The target was an isomerase from Streptomyces termitum, possibly a single domain of the enzyme.

Target sequence: MPQIAVDHSAPLDRRGFALALHALLAEATGVPAAACTTRFRRVEEAFTGTGTAERAVAHVDIVLRYGRHDDAKRRISKAVLALLRGHLAPPGDARLSVEIRDFENSYVEG

Starting minibinder, 65 residues: SDPAEFARLSRRLESAESRHERLARTAFLGMLLEEHAERYRSGGFSPEEREAFERARRLHEEATA

This is the structural model for those sequences.
């Protein structure tokens, strides 16, 4: 079952993003959208690179069942990045990132 | 094959029933178009593949308008 965490300080249409993300993952992986869980976590402060000013961020961490090639995961990540940028509310200059990881064998649900 | 995938994704985008489905399918089609853009430009497509890519690109442009 896909598990998604979003860490962000950038203003984000959370519900709109989660619904679209679950539909995207269903399109890309065949896993039903109903099987996806997205959690949002607020980032209080973020600094990037050598900048002295705080910069808004949003990072999406997606964990899926193993078995996909890296190229396939990279394709999905690029699509999620585009979707994330489209859900900034308001639009803005934020540093965005997406990663897809595989579940460890210890993963269980209840 | 690539022509069948572009055609299938184009049909799925056209059949989207909700805003969220449309946005998701638009994003996925856009990513696939970008992935194959160099092969398209360099003449690496058959005529059938080229036509499917071009139709999908037009659909994606319309969806992002």
């Amino acid at each position: 079952m896909p598990q998604i965490a979003v860490d962000h300080s950038a203003p984000l249409d959370r519900r709109g993003f989660a619904l679209a993300l679950h539909a995207l993952l269903a399109e890309a992986t065949g896993v039903p959208a109903a099987a996806c869980t997205t959690r949002f976590r607020r980032v209080e402060e973020a600094f990037t690179g050598t900048g002295t000013a705080e910069r808004a961020v949003a990072h999406v961490d997606i964990v899926l069942r193993y078995g996909r090639h890296d190229d396939a995961k990279r394709r999905i990540s690029k699509a999620v990045l585009a979707l994330l940028r489209g859900h900034l509310a308001p639009p803005g200059d934020a540093r965005l990132s997406v990663e897809i990881r595989d579940f460890e064998n210890s993963y269980v649900e209840g | 094959s690539d022509p069948a995938e572009f055609a299938r994704l184009s049909r799925r985008l056209e059949s989207a029933e909700s805003r969220h489905e449309r946005l998701a399918r638009t994003a996925f089609l856009g990513m696939l178009l970008e992935e194959h853009a160099e092969r398209y430009r360099s003449g690496g497509f058959s005529p059938e593949e080229r036509e499917a890519f071009e139709r999908a690109r037009r659909l994606h442009e319309e969806a992002t308008a």

The site lay on the target's helices, where nonpolar Leu19, Ala20, Ala23, Leu24, Ala28, Ala79 and Leu83 kept company with Glu27, Arg75, Lys78 and His87. The starting binder met it mainly with its second helix, packing His20, Ala24, Phe28 and Met31 against the surface. Binder Arg12 and Arg25 formed salt bridges with target Glu27, and binder Glu35 with target Arg75. All structures and binding effects described here were computed, and none was measured.

## Mutant 1: L9D and A24D

With L9D and A24D, predicted affinity fell steeply, and no reliable binding mode emerged. Binder Leu9 had grazed target Glu27, while binder Ala24 had rested on target Ala23 and Leu24. One aspartate probably faced a like charge and the other a nonpolar patch, and either could have been costly.

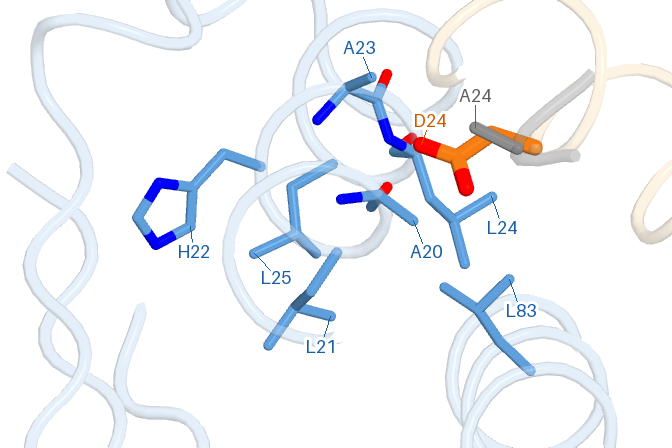
A24D is overlaid on the earlier design's pose near target Ala23 and Leu24, with the old side chain gray, the new one orange and target residues blue. These views use one predicted model apiece and draw its polar contacts as dashes; some don't hold up in repeat predictions, and the text doesn't count them.

## Mutant 2: L23E and A24G

The mutant with L23E and A24G scored above the starting design and became the running best. Binder Leu23 had only brushed target Leu83 and His87, whereas Glu23 hydrogen-bonded to that histidine. Binder Gly24 kept just a light touch on target Ala20, Ala23 and Leu24. Either the new bond or the reduced bulk might have helped.

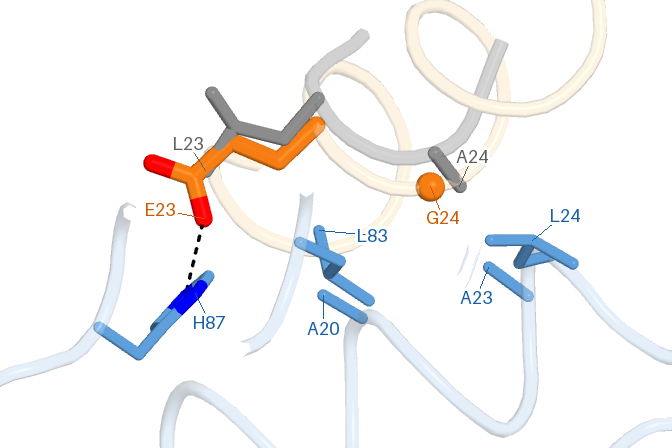
A24G and L23E are shown with target Ala20, Ala23, Leu24, Leu83 and His87.

## Mutant 3: R12I and F28K

R12I with F28K was predicted to be very harmful and left the binder without a trustworthy placement. Isoleucine could not replace binder Arg12's salt bridge to target Glu27. Lysine put a charge where binder Phe28 had covered target Glu27 and Ala28, so both changes were suspect.

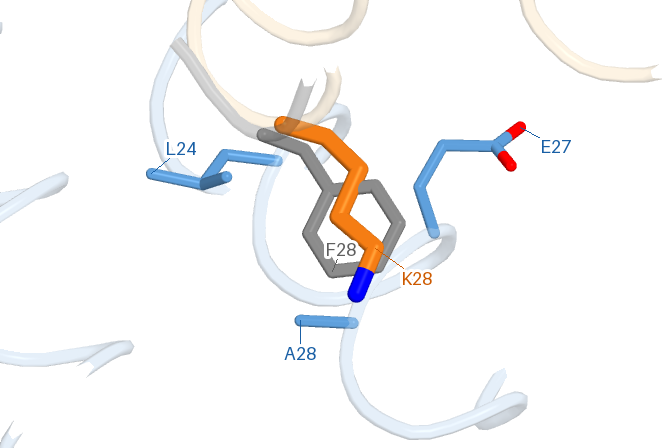
F28K is shown with target Leu24, Glu27 and Ala28.

## Mutant 4: E23L

The reversion E23L left predicted affinity about level, and the running best stood. Binder Leu23 gave up the hydrogen bond to target His87 for faint contacts with target Ala20, Leu83 and His87. The bond thus seemed dispensable, which pointed to A24G as the source of the earlier gain.

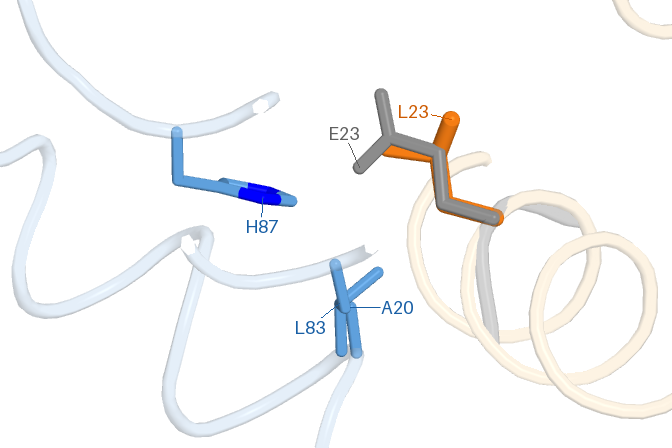
E23L is shown with target Ala20, Leu83 and His87.

## Mutant 5: L9V and A27D

L9V and A27D together scored far below the running best, with no dependable model of the complex. Binder Leu9 had lightly met target Glu27, and binder Ala27 had sat by target Leu24, Ala79 and Leu83. A carboxylate would shed water there without finding a partner, a plausible penalty, although the valine's share was unknown.

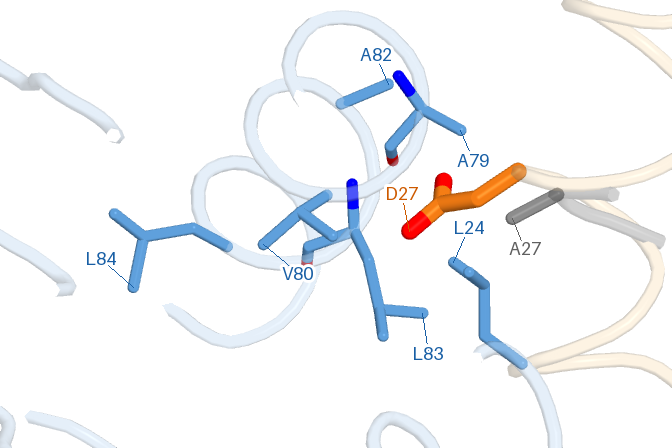
A27D is overlaid on the earlier design's pose near target Leu24, Ala79 and Leu83.

## Mutant 6: R19K and E23W

The pair R19K and E23W was predicted to be harmless but no improvement, and was not kept. Binder Lys19 lost the arginine's marginal contact with target Asp13. Binder Trp23 traded the hydrogen bond for packing on target Leu83, Gly86 and His87, and binder Glu21 now met target Ala23. Position 23 apparently had room for a large ring.

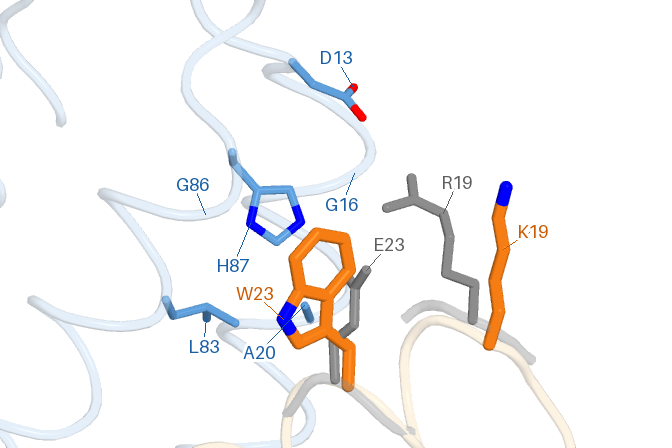
E23W and R19K are shown with target Asp13, Leu83, Gly86 and His87.

## Mutant 7: G24Q

G24Q alone made the design greatly inferior by the score, and its placement became uncertain. Binder Gly24 had lain lightly over target Ala20, Ala23 and Leu24. A long polar side chain probably could not fit where the helices approached so closely.

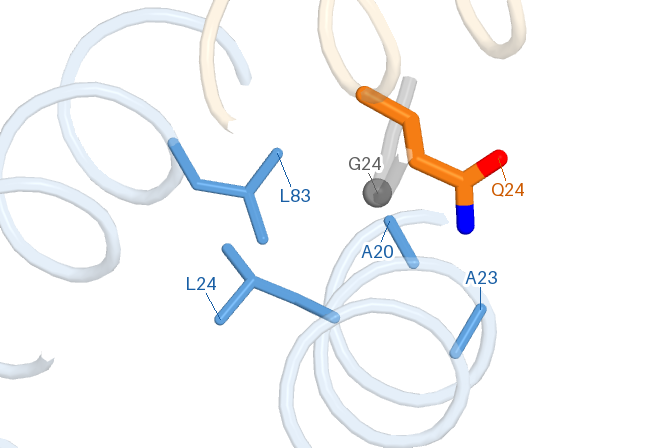
G24Q is shown with target Ala20, Ala23, Leu24 and Leu83.

## Mutant 8: R25N and A27Q

Predicted affinity dropped sharply with R25N and A27Q, and no credible binding mode remained. Short, neutral asparagine could not reproduce binder Arg25's salt bridge to target Glu27. Glutamine at binder position 27 brought polar bulk toward target Leu24, Ala79 and Leu83. The two likely costs could not be separated.

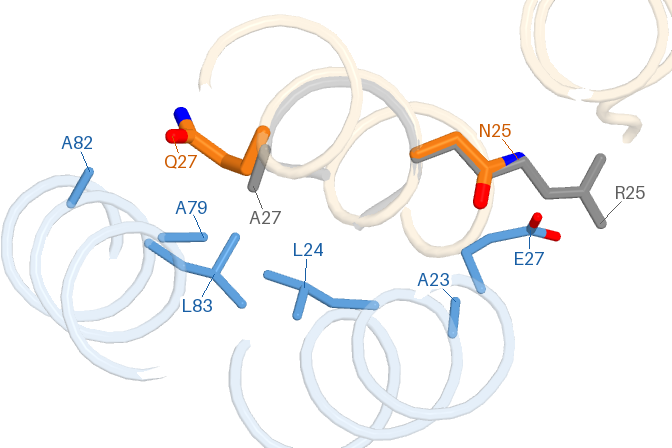
A27Q and R25N are shown with target Leu24, Glu27, Ala79 and Leu83.

## Mutant 9: E23R and R25E

The charge reversals E23R and R25E scored below the running best. Binder Arg23 kept a hydrogen bond to target His87, packed against it and added a bond to the backbone of target Gly86. Binder Glu25, however, replaced a salt bridge with a like charge beside target Glu27. That repulsion probably outweighed the added contacts.

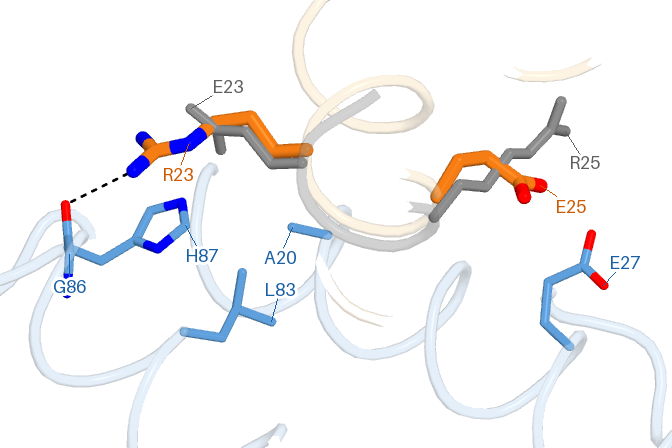
E23R and R25E are shown with target Glu27, Gly86 and His87.

## Mutant 10: H20A and F28L

H20A with F28L raised predicted affinity, and both were carried forward. Binder Ala20 kept the histidine's contact with target Leu19 but not with target Ala20. Binder Leu28 added target Leu24 to the phenylalanine's partners, Glu27 and Ala28. Binder Ala27 settled on target Ala79, and binder Met31 shifted from target Arg75 to Lys78. The smaller side chains may have let the helix seat better, though neither was tested alone.

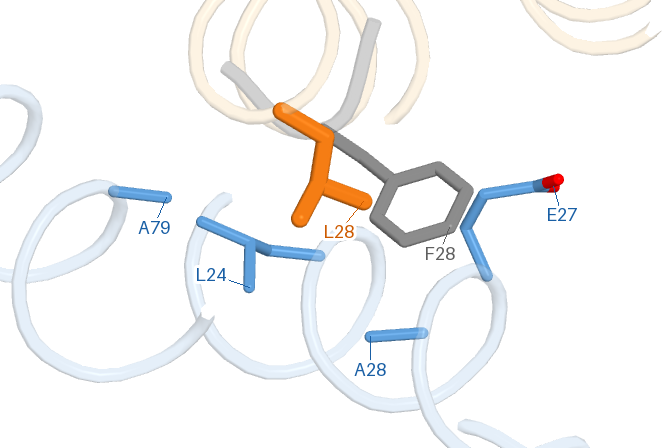
F28L is shown with target Leu24, Glu27, Ala28 and Ala79.

## Mutant 11: L28Y

By the score, L28Y was inferior to the running best. Binder Tyr28 held target Glu27 and Ala28 but lost Leu24. Binder Ala27 left target Ala79, while binder Met31 regained target Arg75. This partly undid the previous rearrangement, suggesting that a rigid ring fitted less well than branched leucine.

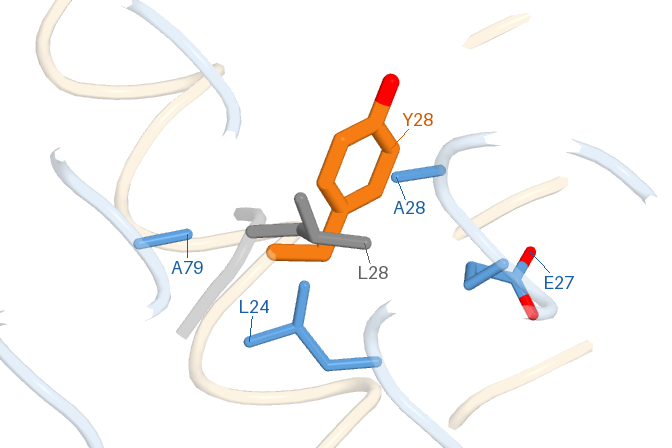
L28Y is shown with target Leu24, Glu27, Ala28 and Ala79.

## Mutant 12: R12E and A20M

Combining R12E and A20M was predicted to be severely harmful, and the complex could not be modelled with confidence. Glutamate stood where binder Arg12 had paired with target Glu27, and methionine added bulk where binder Ala20 had met target Leu19. Repulsion and crowding were both possible causes.

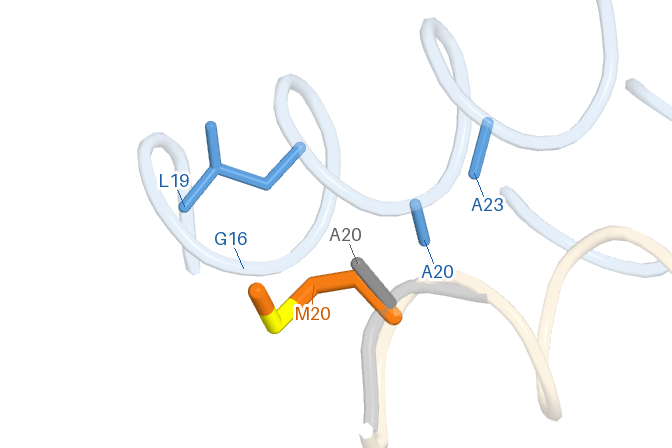
A20M is shown with target Gly16, Leu19, Ala20 and Ala23.

## Mutant 13: G24A and E35K

G24A and E35K gave a mutant that scored far below the running best. Binder Ala24 packed on target Ala23 and Leu24, but binder Arg25 lost its packing on target Glu27, and binder Leu28 on target Ala28. Binder Lys35 turned the salt bridge with target Arg75 into a meeting of like charges. The methyl may have propped the helices apart while the lysine repelled its neighbor.

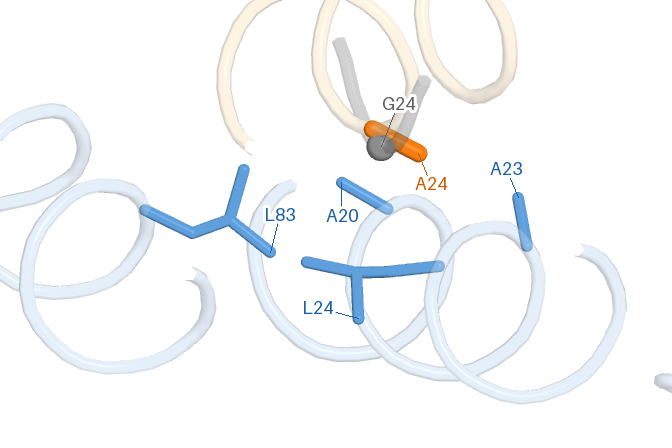
G24A is shown with target Ala20, Ala23, Leu24 and Leu83.

## Mutant 14: M31A

M31A was predicted to be helpful and gave the new running best. Binder Ala31 packed on target Lys78 and Ala79, just as methionine had, so these contacts did not explain the gain. Alanine favors a helix and has no flexible side chain to immobilize, which may have mattered.

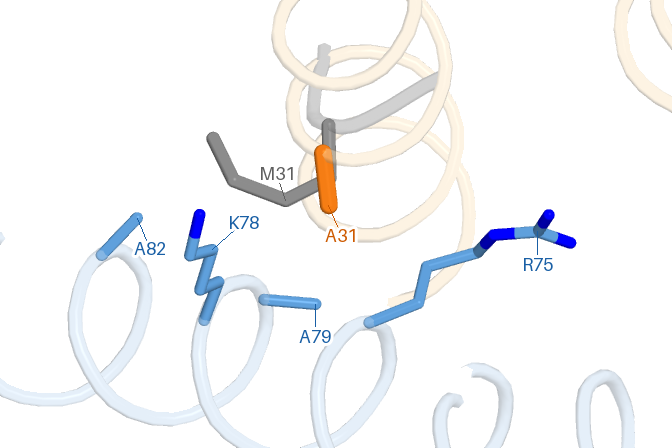
M31A is shown with target Arg75, Lys78, Ala79 and Ala82.

## Mutant 15: E23F and L28F

Predicted affinity fell with E23F and L28F. Binder Phe23 packed on target His87 in place of the hydrogen bond. Binder Phe28 kept target Ala28 and reached Arg75 but lost the leucine's contacts with Leu24, Glu27 and Ala79. A salt bridge from binder Glu5 to target Arg75 also disappeared. Given the tolerance of position 23, the ring at 28 was the likelier cause.

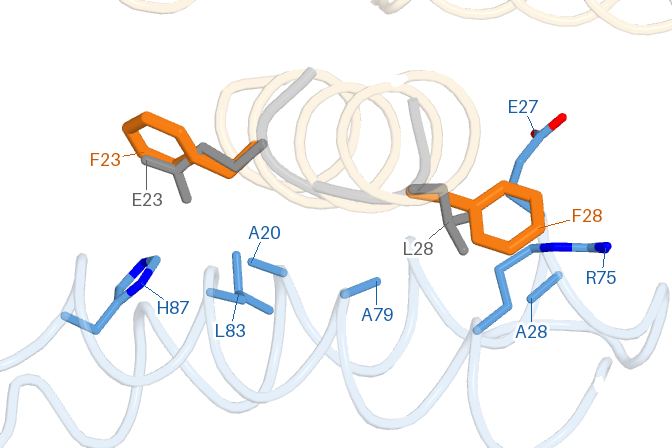
L28F and E23F are shown with target Ala28, Arg75, Ala79 and His87.

## Mutant 16: R8Y and G24V

The R8Y and G24V mutant proved inferior by the score. Binder Tyr8 had no lasting contact, whereas arginine had formed a salt bridge with target Glu27. Binder Val24 pressed on target Ala23, Leu24 and Glu27, and binder Glu23 gained packing on target Leu83 and His87. Yet binder Leu9 and Arg12 lost packing on target Glu27, as did binder Ala20 on target Leu19. Valine may have tilted the binder, compounding the lost charge.

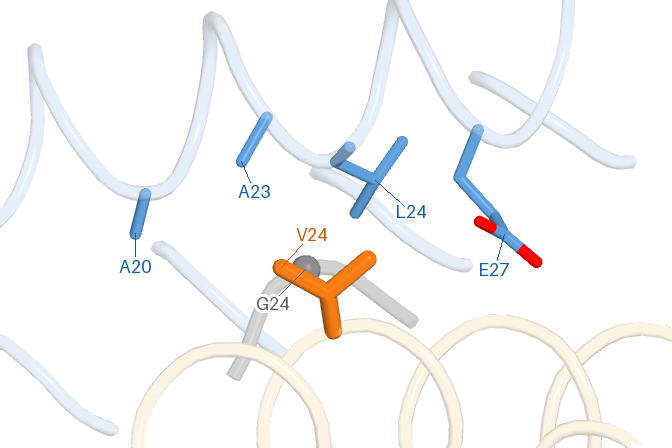
G24V is shown with target Ala20, Ala23, Leu24 and Glu27.

## Mutant 17: R12E and A20N

R12E paired with A20N was predicted to be harmful. Binder Glu12 still packed on target Glu27, now as a like charge, and binder Ala27 lost target Leu83. Since binder Asn20 retained the contact with target Leu19, the reversed charge seemed the stronger explanation.

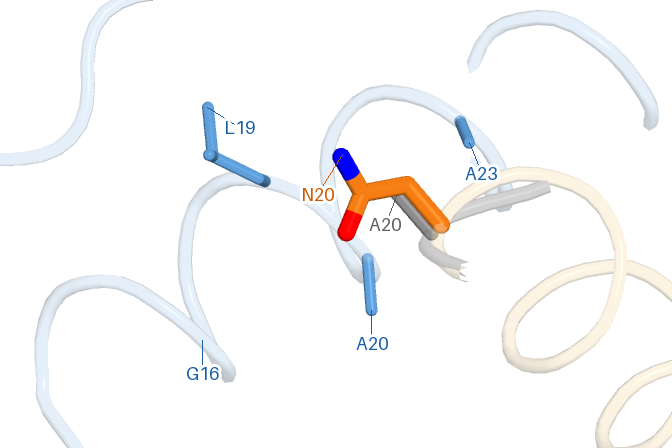
A20N is shown with target Gly16, Leu19, Ala20 and Ala23.

## Mutant 18: E5D and R12W

With E5D and R12W, the design scored far below the running best. The shorter binder Asp5 lost the salt bridge to target Arg75. Binder Trp12 packed on target Glu27 but could not pair with its charge, and binder Ala31 lost target Lys78. Packing apparently could not make up for the missing ion pairs.

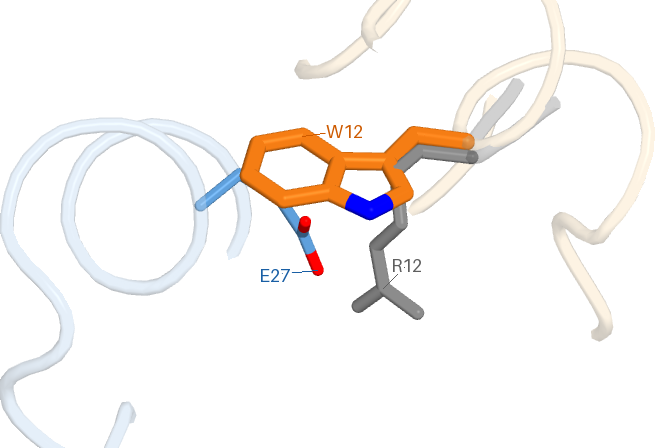
R12W is shown with target Glu27.

## What the target favored

The best design overall was mutant 14, carrying H20A, L23E, A24G, F28L and M31A. It was far superior to the start by the score, and its interface was predicted with confidence.

Final sequence: SDPAEFARLSRRLESAESRAEREGRTALLGALLEEHAERYRSGGFSPEEREAFERARRLHEEATA

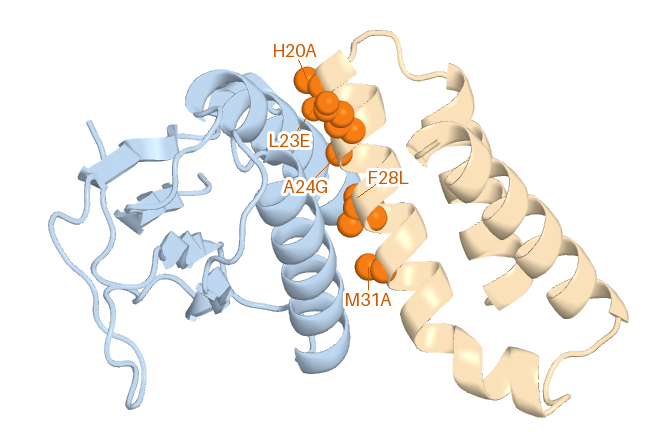
The whole final complex is shown with the target pale blue, the binder pale orange and the side chains that differ from the start as orange spheres.

The predictions favored small binder residues along the center of the contact: glycine at 24, and alanine at 20 against target Leu19, at 27 against Ala79 and Leu83, and at 31 against Lys78 and Ala79. Leucine at binder position 28, spanning target Leu24, Glu27, Ala28 and Ala79, was preferred to aromatic rings. Binder position 23, beside target His87, accepted glutamate, leucine or tryptophan about equally.

Around this core, the predictions favored complementary charge. Binder Arg8, Arg12 and Arg25 paired with target Glu27, and binder Glu5 and Glu35 with target Arg75, supported by packing from binder Leu9 and Leu32, respectively. Every mutant that broke one of these pairs scored lower, although each also carried a second change. The features to avoid, on this computed evidence, were lost or reversed charges at those positions, any side chain at 24, polar bulk at 27, and a ring or charge at 28.